Editing a minibinder against Shewanella NlpE

The site on the copper resistance protein NlpE from Shewanella poses a problem of mixed chemistry. Hydrophobic side chains on its strands lie among loops bearing acids, bases and exposed backbone, so a binder must cover nonpolar surface while accommodating polar groups of both signs.

Target sequence: MKISARFLPVVLLTLGACAQQTQAPKSPEPQPEAAMSQPAASVSAMPLGDTSRNALDWPGLYVGTLPCADCQGIAMSLQLNGDNSYRLTQEYLGKPSQAAKVTLNGQFSWNEMGSKITLDTKARSMKLQVGENILFMLDDKGERIKGALAQQYQLVKTN

Starting binder, 65 residues: QEPEYFPPEFYLRYLDPRVLELVEELVELRKKMAEKGLENDPEAVEIFRKLKRKLYRVVKEIENQ

A model of the two together, with the target as the first chain:
Amino acid sequence: MKISARFLPVVLLTLGACAQQTQAPKSPEPQPEAAMSQPAASVSAMPLGDTSRNALDWPGLYVGTLPCADCQGIAMSLQLNGDNSYRLTQEYLGKPSQAAKVTLNGQFSWNEMGSKITLDTKARSMKLQVGENILFMLDDKGERIKGALAQQYQLVKTN
Amino acid sequence: QEPEYFPPEFYLRYLDPRVLELVEELVELRKKMAEKGLENDPEAVEIFRKLKRKLYRVVKEIENQ
């Protein structure tokens, strides 16, 4: 039987020992300074015209070369149109016997903030953050792609 | 069971963190093999093929969920 765990914090019979447990120091005088004084949540009036959708010249053709596990790269072009349609083209590079090109056409939608787009399910709901003359491909959680190859997941506007 | 080349639609799955990590590993391994002149070394080639199979399995798991 090794049920000693319950005893280790045991109240020993030496209780009388703390007879002088007078709280001598008032060392605990520091107060919780912040009665939750985080009123800064008071949202300054946000300028409504500062979204990518409203303020950027986002319609256009974007190109990049994505990492490829079994080829030299994947040439990708994405045309975004003002009517929320897109055309996506992908092509393997560096393998002449498989220069297959895939073209997809569909629709995209903006997130509520007007900062990101999501392509339809034909492009597997790919998410992109819309910047000034650039698209940043996002992972499936809608976050920027990280790692040594992160910059290769960007599409740059060609005109 | 393992394709000679991944079809283009496989790369729409690049955006899953598990896939992105494996793609980075394969790219770096291929670069290292080239730097060391090991592109035709049977052991290096087999290591590369095993890692490609792992990527293929992860993509198939994502497709089947």
């Amino acid at each position: 039987m090794k049920i000693s765990a319950r005893f280790l914090p045991v109240v020993l019979l030496t209780l009388g020992a703390c007879a002088q447990q007078t709280q001598a120091p008032k060392s605990p005088e520091p107060q919780p300074e912040a009665a939750m004084s985080q009123p800064a949540a008071s949202v300054s009036a946000m300028p409504l015209g500062d979204t990518s959708r409203n303020a950027l010249d986002w319609p256009g053709l974007y190109v990049g070369t994505l990492p490829c596990a079994d080829c030299q790269g994947i040439a990708m072009s994405l045309q975004l149109n003002g009517d929320n349609s897109y055309r996506l083209t992908q092509e393997y590079l560096g393998k002449p016997s498989q220069a297959a090109k895939v073209t997809l056409n569909g629709q995209f939608s903006w997130n509520e903030m007007g900062s990101k787009i999501t392509l339809d399910t034909k492009a597997r709901s790919m998410k992109l953050q819309v910047g000034e003359n650039i698209l940043f491909m996002l992972d499936d959680k809608g976050e920027r792609i990280k790692g040594a190859l992160a910059q290769q997941y960007q599409l740059v506007k060609t005109n | 069971q393992e394709p000679e080349y991944f079809p283009p639609e496989f790369y729409l799955r690049y955006l899953d963190p598990r896939v992105l990590e494996l793609v980075e590993e394969l790219v770096e391994l291929r670069k290292k093999m080239a730097e060391k002149g090991l592109e035709n070394d049977p052991e290096a080639v087999e290591i590369f093929r095993k890692l490609k199979r792992k990527l293929y399995r992860v993509v198939k798991e994502i497709e089947n969920q």

The structures and binding changes described here all come from computation, and none is measured in the lab. Edits always refer to the binder. Each variant is compared with the parent sequence, the best design up to that point.

1. The Y11F+E63M form of the binder is predicted to grip the target about as tightly as the starting design. In the first helix, binder Tyr11 hydrogen-bonds to target Asp70. Phe lacks the hydroxyl and loses that bond, but gains packing against target Leu66, Met76 and Gln90, which may compensate. Binder position 63 stays off the interface. Neither edit is kept.

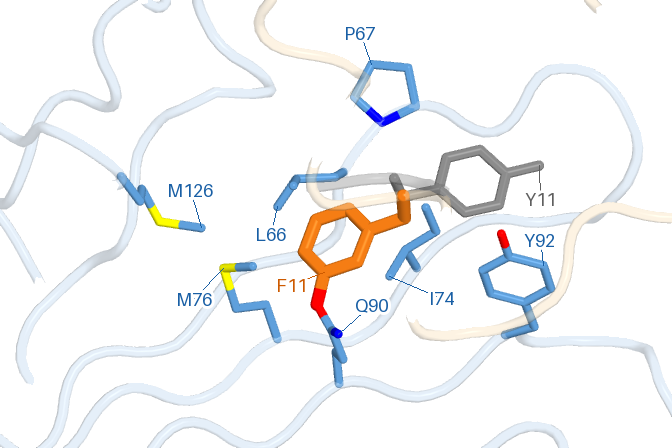
Y11F, with the old side chain in gray, the new in orange and target residues, including Leu66, Ile74 and Met76, in blue. Each close-up shows one of several predicted models, with close polar atoms joined by dashes; the text goes by what most predictions agree on, which may be fewer bonds.

2. Predicted affinity for Y5F+F10D+L15K declines from the parent sequence. Binder Leu15, in a loop, lies against target Met126 and Asp139 and forms a backbone hydrogen bond with Asp140; Lys retains only the Asp139 contact. Binder Phe5 still touches target Lys95, and position 10 has no lasting contact. Losing the leucine is a plausible cause, though not isolated.

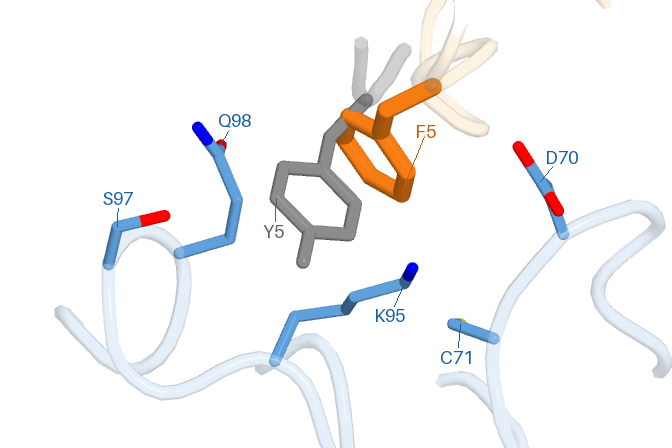
Y5F beside target Asp70 and Lys95.

3. Carrying R13L+L20Y, the binder is predicted to bind more strongly than the parent sequence. Binder Arg13 sits close to target Arg124, and Leu replaces that like-charge pairing with packing. In the second helix, binder Tyr20 keeps the contact with target Ile145 and trades Tyr153 for Lys146, hydrogen-bonding to its backbone. Relief of repulsion and the new bond may both help. This variant becomes the parent sequence.

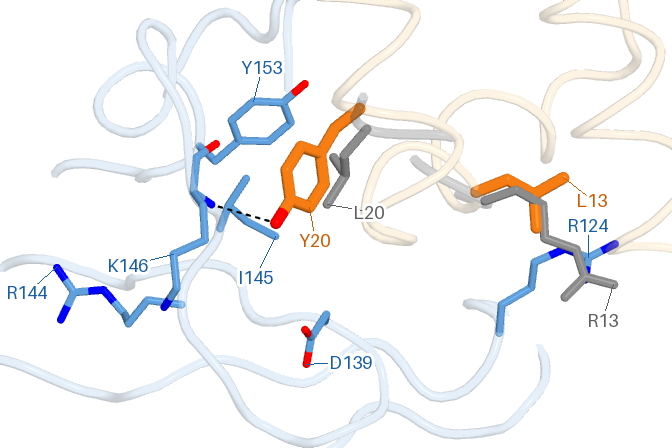
L20Y and R13L with target Arg124, Ile145 and Lys146.

4. Checked in silico, Y5Q+Y20V looks like a wash for predicted binding. Binder Val20 gives up the bond to target Lys146 but rests on Ile145 and Tyr153, while binder Gln5 meets target Tyr92. The Tyr20 hydrogen bond thus appears dispensable, at least in this combination. The parent sequence stands.

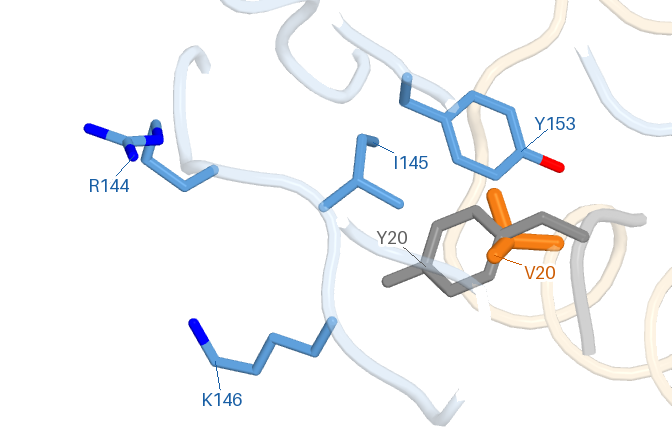
Y20V near target Ile145, Lys146 and Tyr153.

5. The P17H+Y20E+R30F variant is expected to lose a great deal of affinity. The model cannot place it reliably, so its contacts are unknown. In the parent sequence, binder Pro17 grazes target Asp139, Tyr20 covers target Ile145, and Arg30 hydrogen-bonds to the backbone of target Cys68, Ala69 and Cys71. Phe cannot donate those bonds, and Glu is a poor cover for isoleucine, so either could contribute.

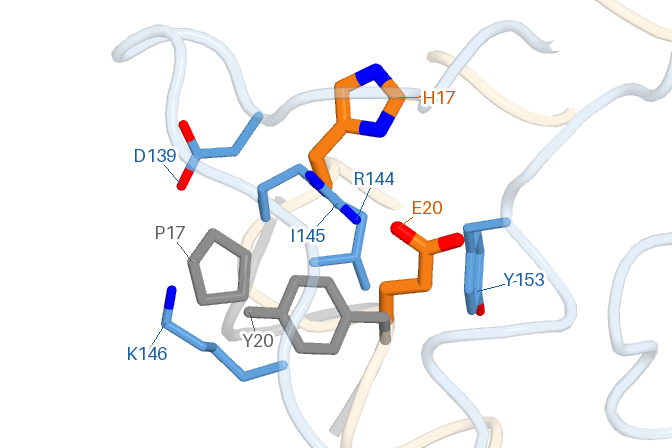
Y20E and P17H laid onto the parent sequence's pose, near target Asp139, Ile145 and Lys146.

6. The P8K+Y11D+L26I form is modelled to hold the target about as tightly as the parent sequence. Binder Asp11 gives up the tyrosine's packing on target Ile74 and Gln90 but hydrogen-bonds to Tyr92. Binder Lys8 makes no persistent contact, and Ile26 touches target Ala69 as Leu does. Position 11 apparently need not be aromatic. The edits are dropped.

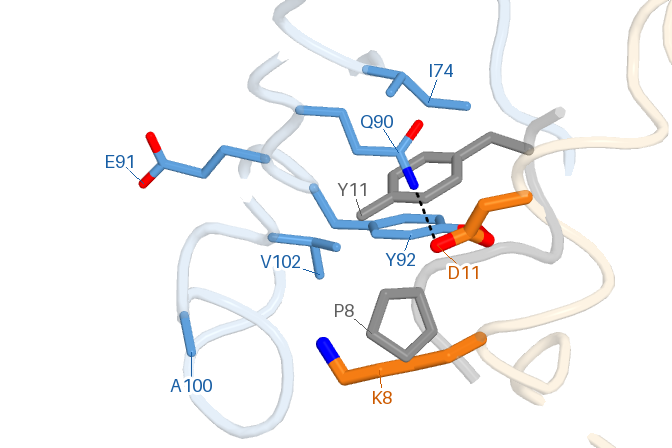
Y11D and P8K near target Ile74, Gln90 and Tyr92.

7. Computed affinity for Y11W+L26K+L55A falls below that of the parent sequence. Binder Trp11 leaves target Ile74 and Tyr92 for Met76, Leu88 and Met126, and hydrogen-bonds to Gln90. The binder shifts, and its Arg30 loses the bond to target Cys68, perhaps to accommodate the larger ring. Binder Lys26 still touches target Ala69, while Ala55 loses a marginal contact there.

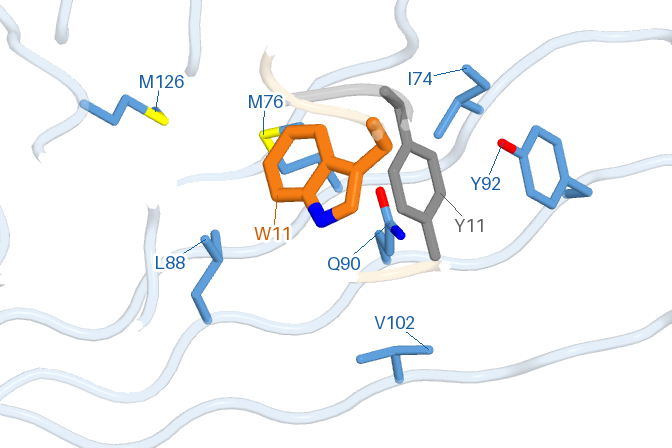
Y11W among target Met76, Leu88, Gln90 and Met126.

8. Carrying L12F+Y20F+L26E, the binder is predicted to be far weaker than the parent sequence. Binder position 12 moves from target Arg124 to Pro67 and Ile74. Binder Phe20 loses the bond to target Lys146, but so does Val in variant 4, making that alone an unconvincing explanation. Binder Glu26 brings an acid against target Ala69, next to Asp70. Charge there or bulk at position 12 may be costly.

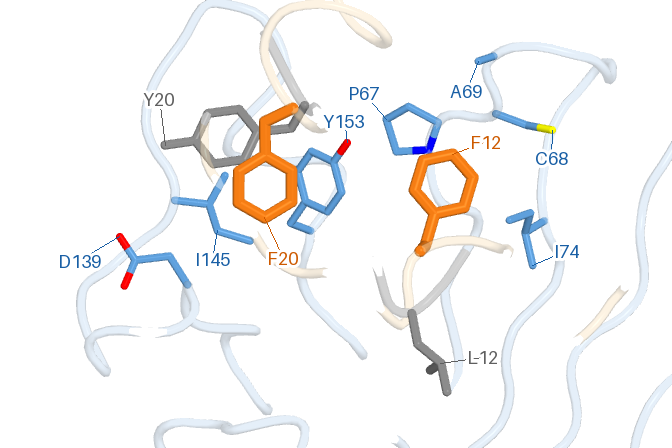
L12F and Y20F with target Pro67, Ile74, Ile145 and Tyr153.

9. Checked in silico, E4D+E9Q+L12V looks like an upgrade in predicted binding. Where binder Leu12 leans on target Arg124, the smaller Val nestles against Leu66, Ile74, Met76 and Gln90, a largely hydrophobic strand surface that plausibly suits it. Binder Gln9 gains a backbone hydrogen bond to target Gln90. Binder Asp4, like Glu, only brushes target Asp70. Credit cannot be divided, and all three edits enter the parent sequence.

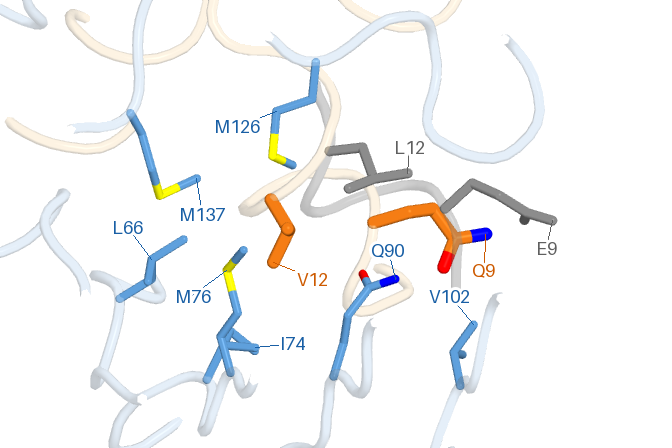
L12V and E9Q with target Leu66, Ile74, Met76 and Gln90.

10. The E24Q+E28D variant is expected to lose affinity. In the second helix, binder Glu24 lies along target Gly147 to Leu149 and hydrogen-bonds to the Ala148 backbone. Gln adds backbone bonds to target Lys146 and Leu149, and binder position 28 stays clear of the target. These contacts do not explain the decline.

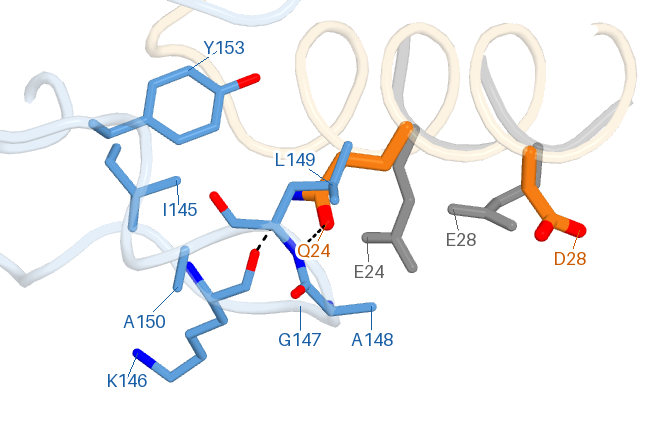
E24Q and E28D by the target loop from Lys146 to Leu149.

11. The F6L+V23M+E43F form is predicted to grip the target much less tightly. Binder position 6 switches its backbone hydrogen bond from target Asp70 to Tyr92. Binder Val23 touches target Pro67, whereas the longer Met also reaches Cys68 and Ala69, and binder Arg30 loses its bond to target Cys71. Crowding of this loop is one possible reading. Binder Phe43 makes no stable contact.

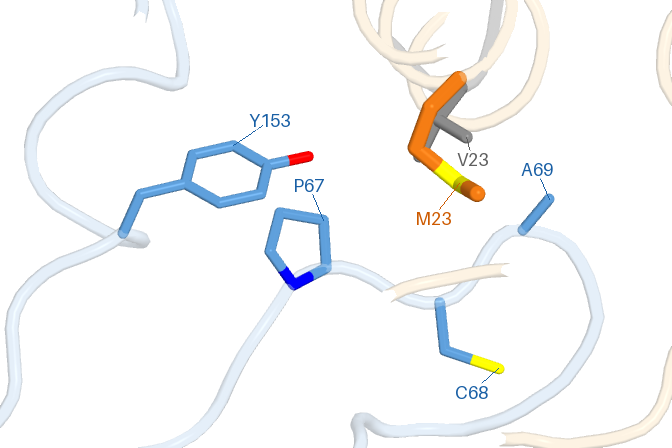
V23M against target Pro67, Cys68 and Ala69.

12. Predicted affinity for L15K+E28D drops steeply from the parent sequence. Binder Leu15 now packs against target Met137, Ile145 and Tyr153. Lys abandons all three for a salt bridge with target Asp140 and a bond to the Arg124 backbone. The binder shifts, and its Val12 loses target Ile74. With binder position 28 outside the interface, the likelier cause is that polar contacts fail to repay the lost hydrophobic packing.

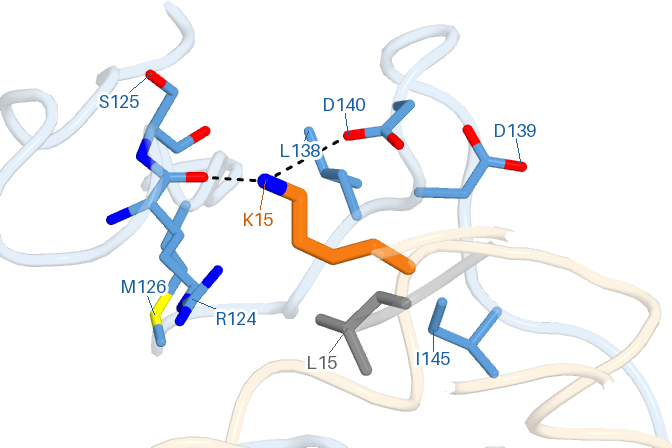
L15K near target Arg124, Asp140 and Ile145.

13. Carrying L15Q+E25A, the binder is predicted to be much weaker than the parent sequence. Binder Gln15 leaves the same hydrophobic patch and hydrogen-bonds to the backbone of target Lys127, Leu138 and Asp140. Binder Val12 again loses target Ile74, and position 25 has no steady partner. A neutral amide also fares badly, suggesting that the leucine's nonpolar character is what matters.

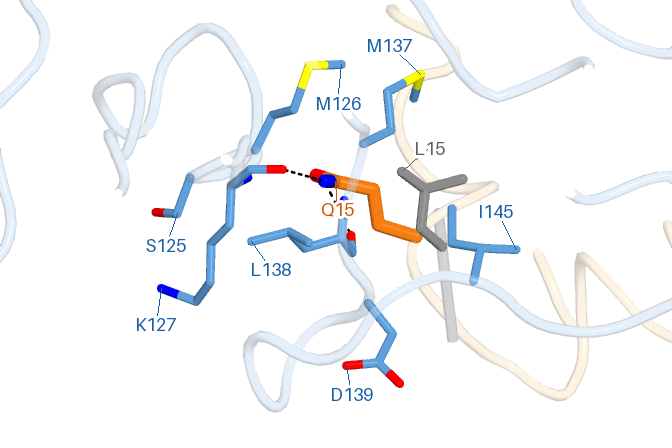
L15Q near target Met126, Lys127 and Leu138.

14. Checked in silico, L13Q+D16N+E28V looks like a downgrade in predicted binding. Binder Gln13 still lies against target Ala123 and Arg124 but loses the backbone hydrogen bond to Arg124, and binder Val12 slips off target Ile74. Binder Asn16 removes a like-charge pairing with target Asp140, while Val28 stays off the interface. Any electrostatic relief seems to be outweighed.

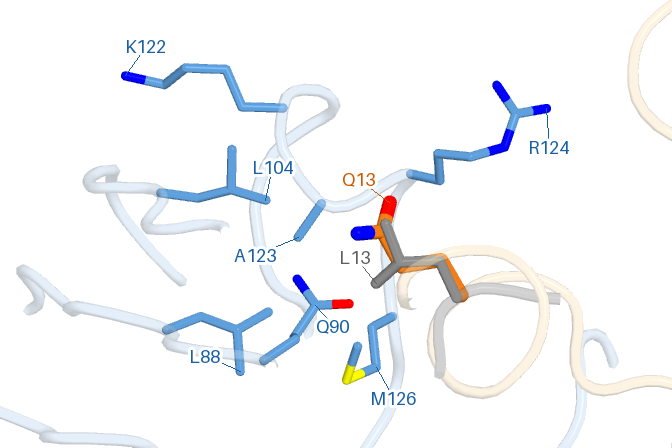
L13Q beside target Ala123 and Arg124.

15. The Y20Q+V23I+K32E variant is expected to lose affinity heavily. Binder Gln20 hydrogen-bonds to target Tyr153 but gives up Ile145 and Lys146. Binder Ile23 keeps only a faint hold on target Pro67, and Glu32 picks up target Val10, outside the main site. Uncovering Ile145 may contribute, although the edits cannot be separated.

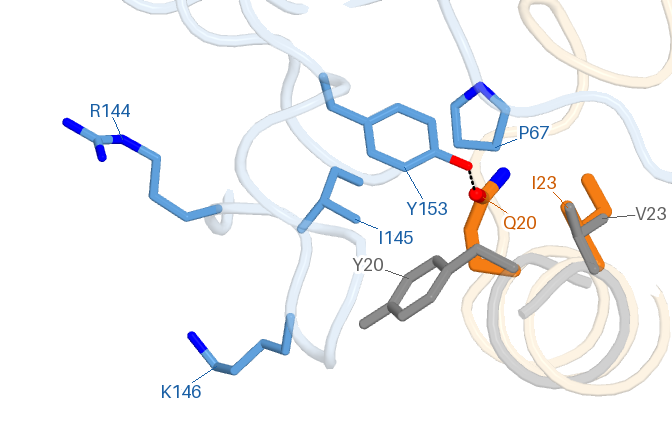
Y20Q and V23I with target Pro67, Ile145 and Tyr153.

16. The Q9E+Y20H+A44S form is modelled to hold the target far less tightly. Returning binder position 9 to Glu exchanges its backbone bond to target Gln90 for contact with Val102. Binder His20 loses target Lys146 and touches Ile145 and Tyr153, as the tolerated Val does, so its greater polarity or the edit at position 9 may be responsible. Binder Ser44 has no lasting contact.

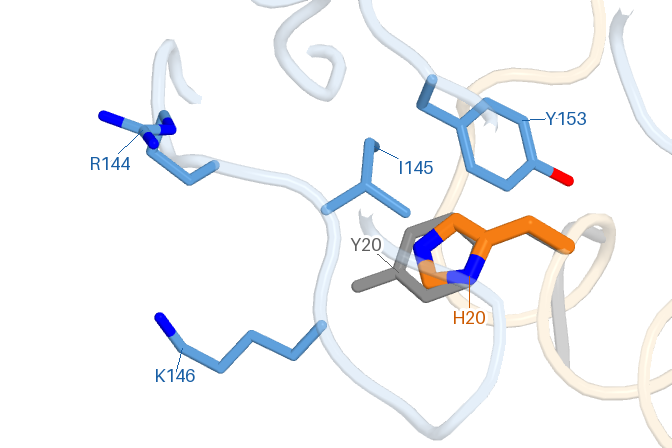
Y20H near target Ile145, Lys146 and Tyr153.

The best design overall is variant 9, which carries E4D+E9Q+L12V+R13L+L20Y relative to the start. It is predicted to bind far better than the starting design, and its interface is modelled with confidence.

Final binder: QEPDYFPPQFYVLYLDPRVYELVEELVELRKKMAEKGLENDPEAVEIFRKLKRKLYRVVKEIENQ

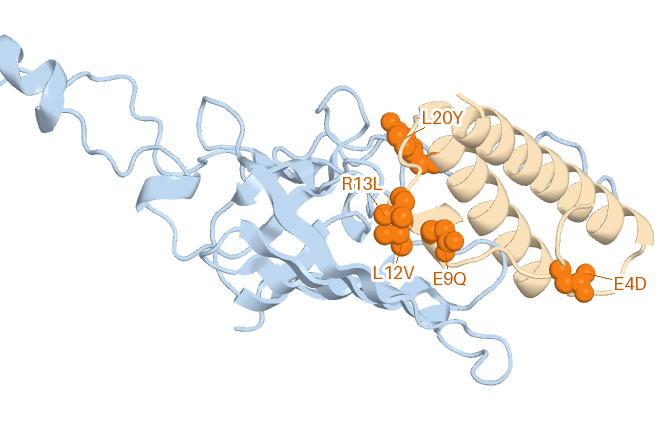
The whole final complex, with the target in pale blue, the binder in pale orange and side chains that differ from the start as orange spheres.

Since every variant combines edits, preferences at single positions remain inferences. The predictions favor nonpolar binder side chains at three places: a compact Val12 on target Leu66, Ile74 and Met76; Leu13 in place of a positive charge beside target Arg124; and Leu15 on target Met137, Ile145 and Tyr153. Binder position 20 does best with Tyr covering target Ile145, though Val is tolerated. Around this core, they favor keeping binder Gln9 by target Gln90, Val23 on target Pro67, and Glu24 and Arg30 bonded to the target's loop backbones. Binder position 11 is more permissive.

The predictions disfavor variants with Lys or Gln at binder position 15, Glu, Gln or His at 20, or bulkier side chains at 11, 12 and 23. Extra hydrogen bonds or a salt bridge appear to be a poor trade when they leave the target's hydrophobic patches uncovered.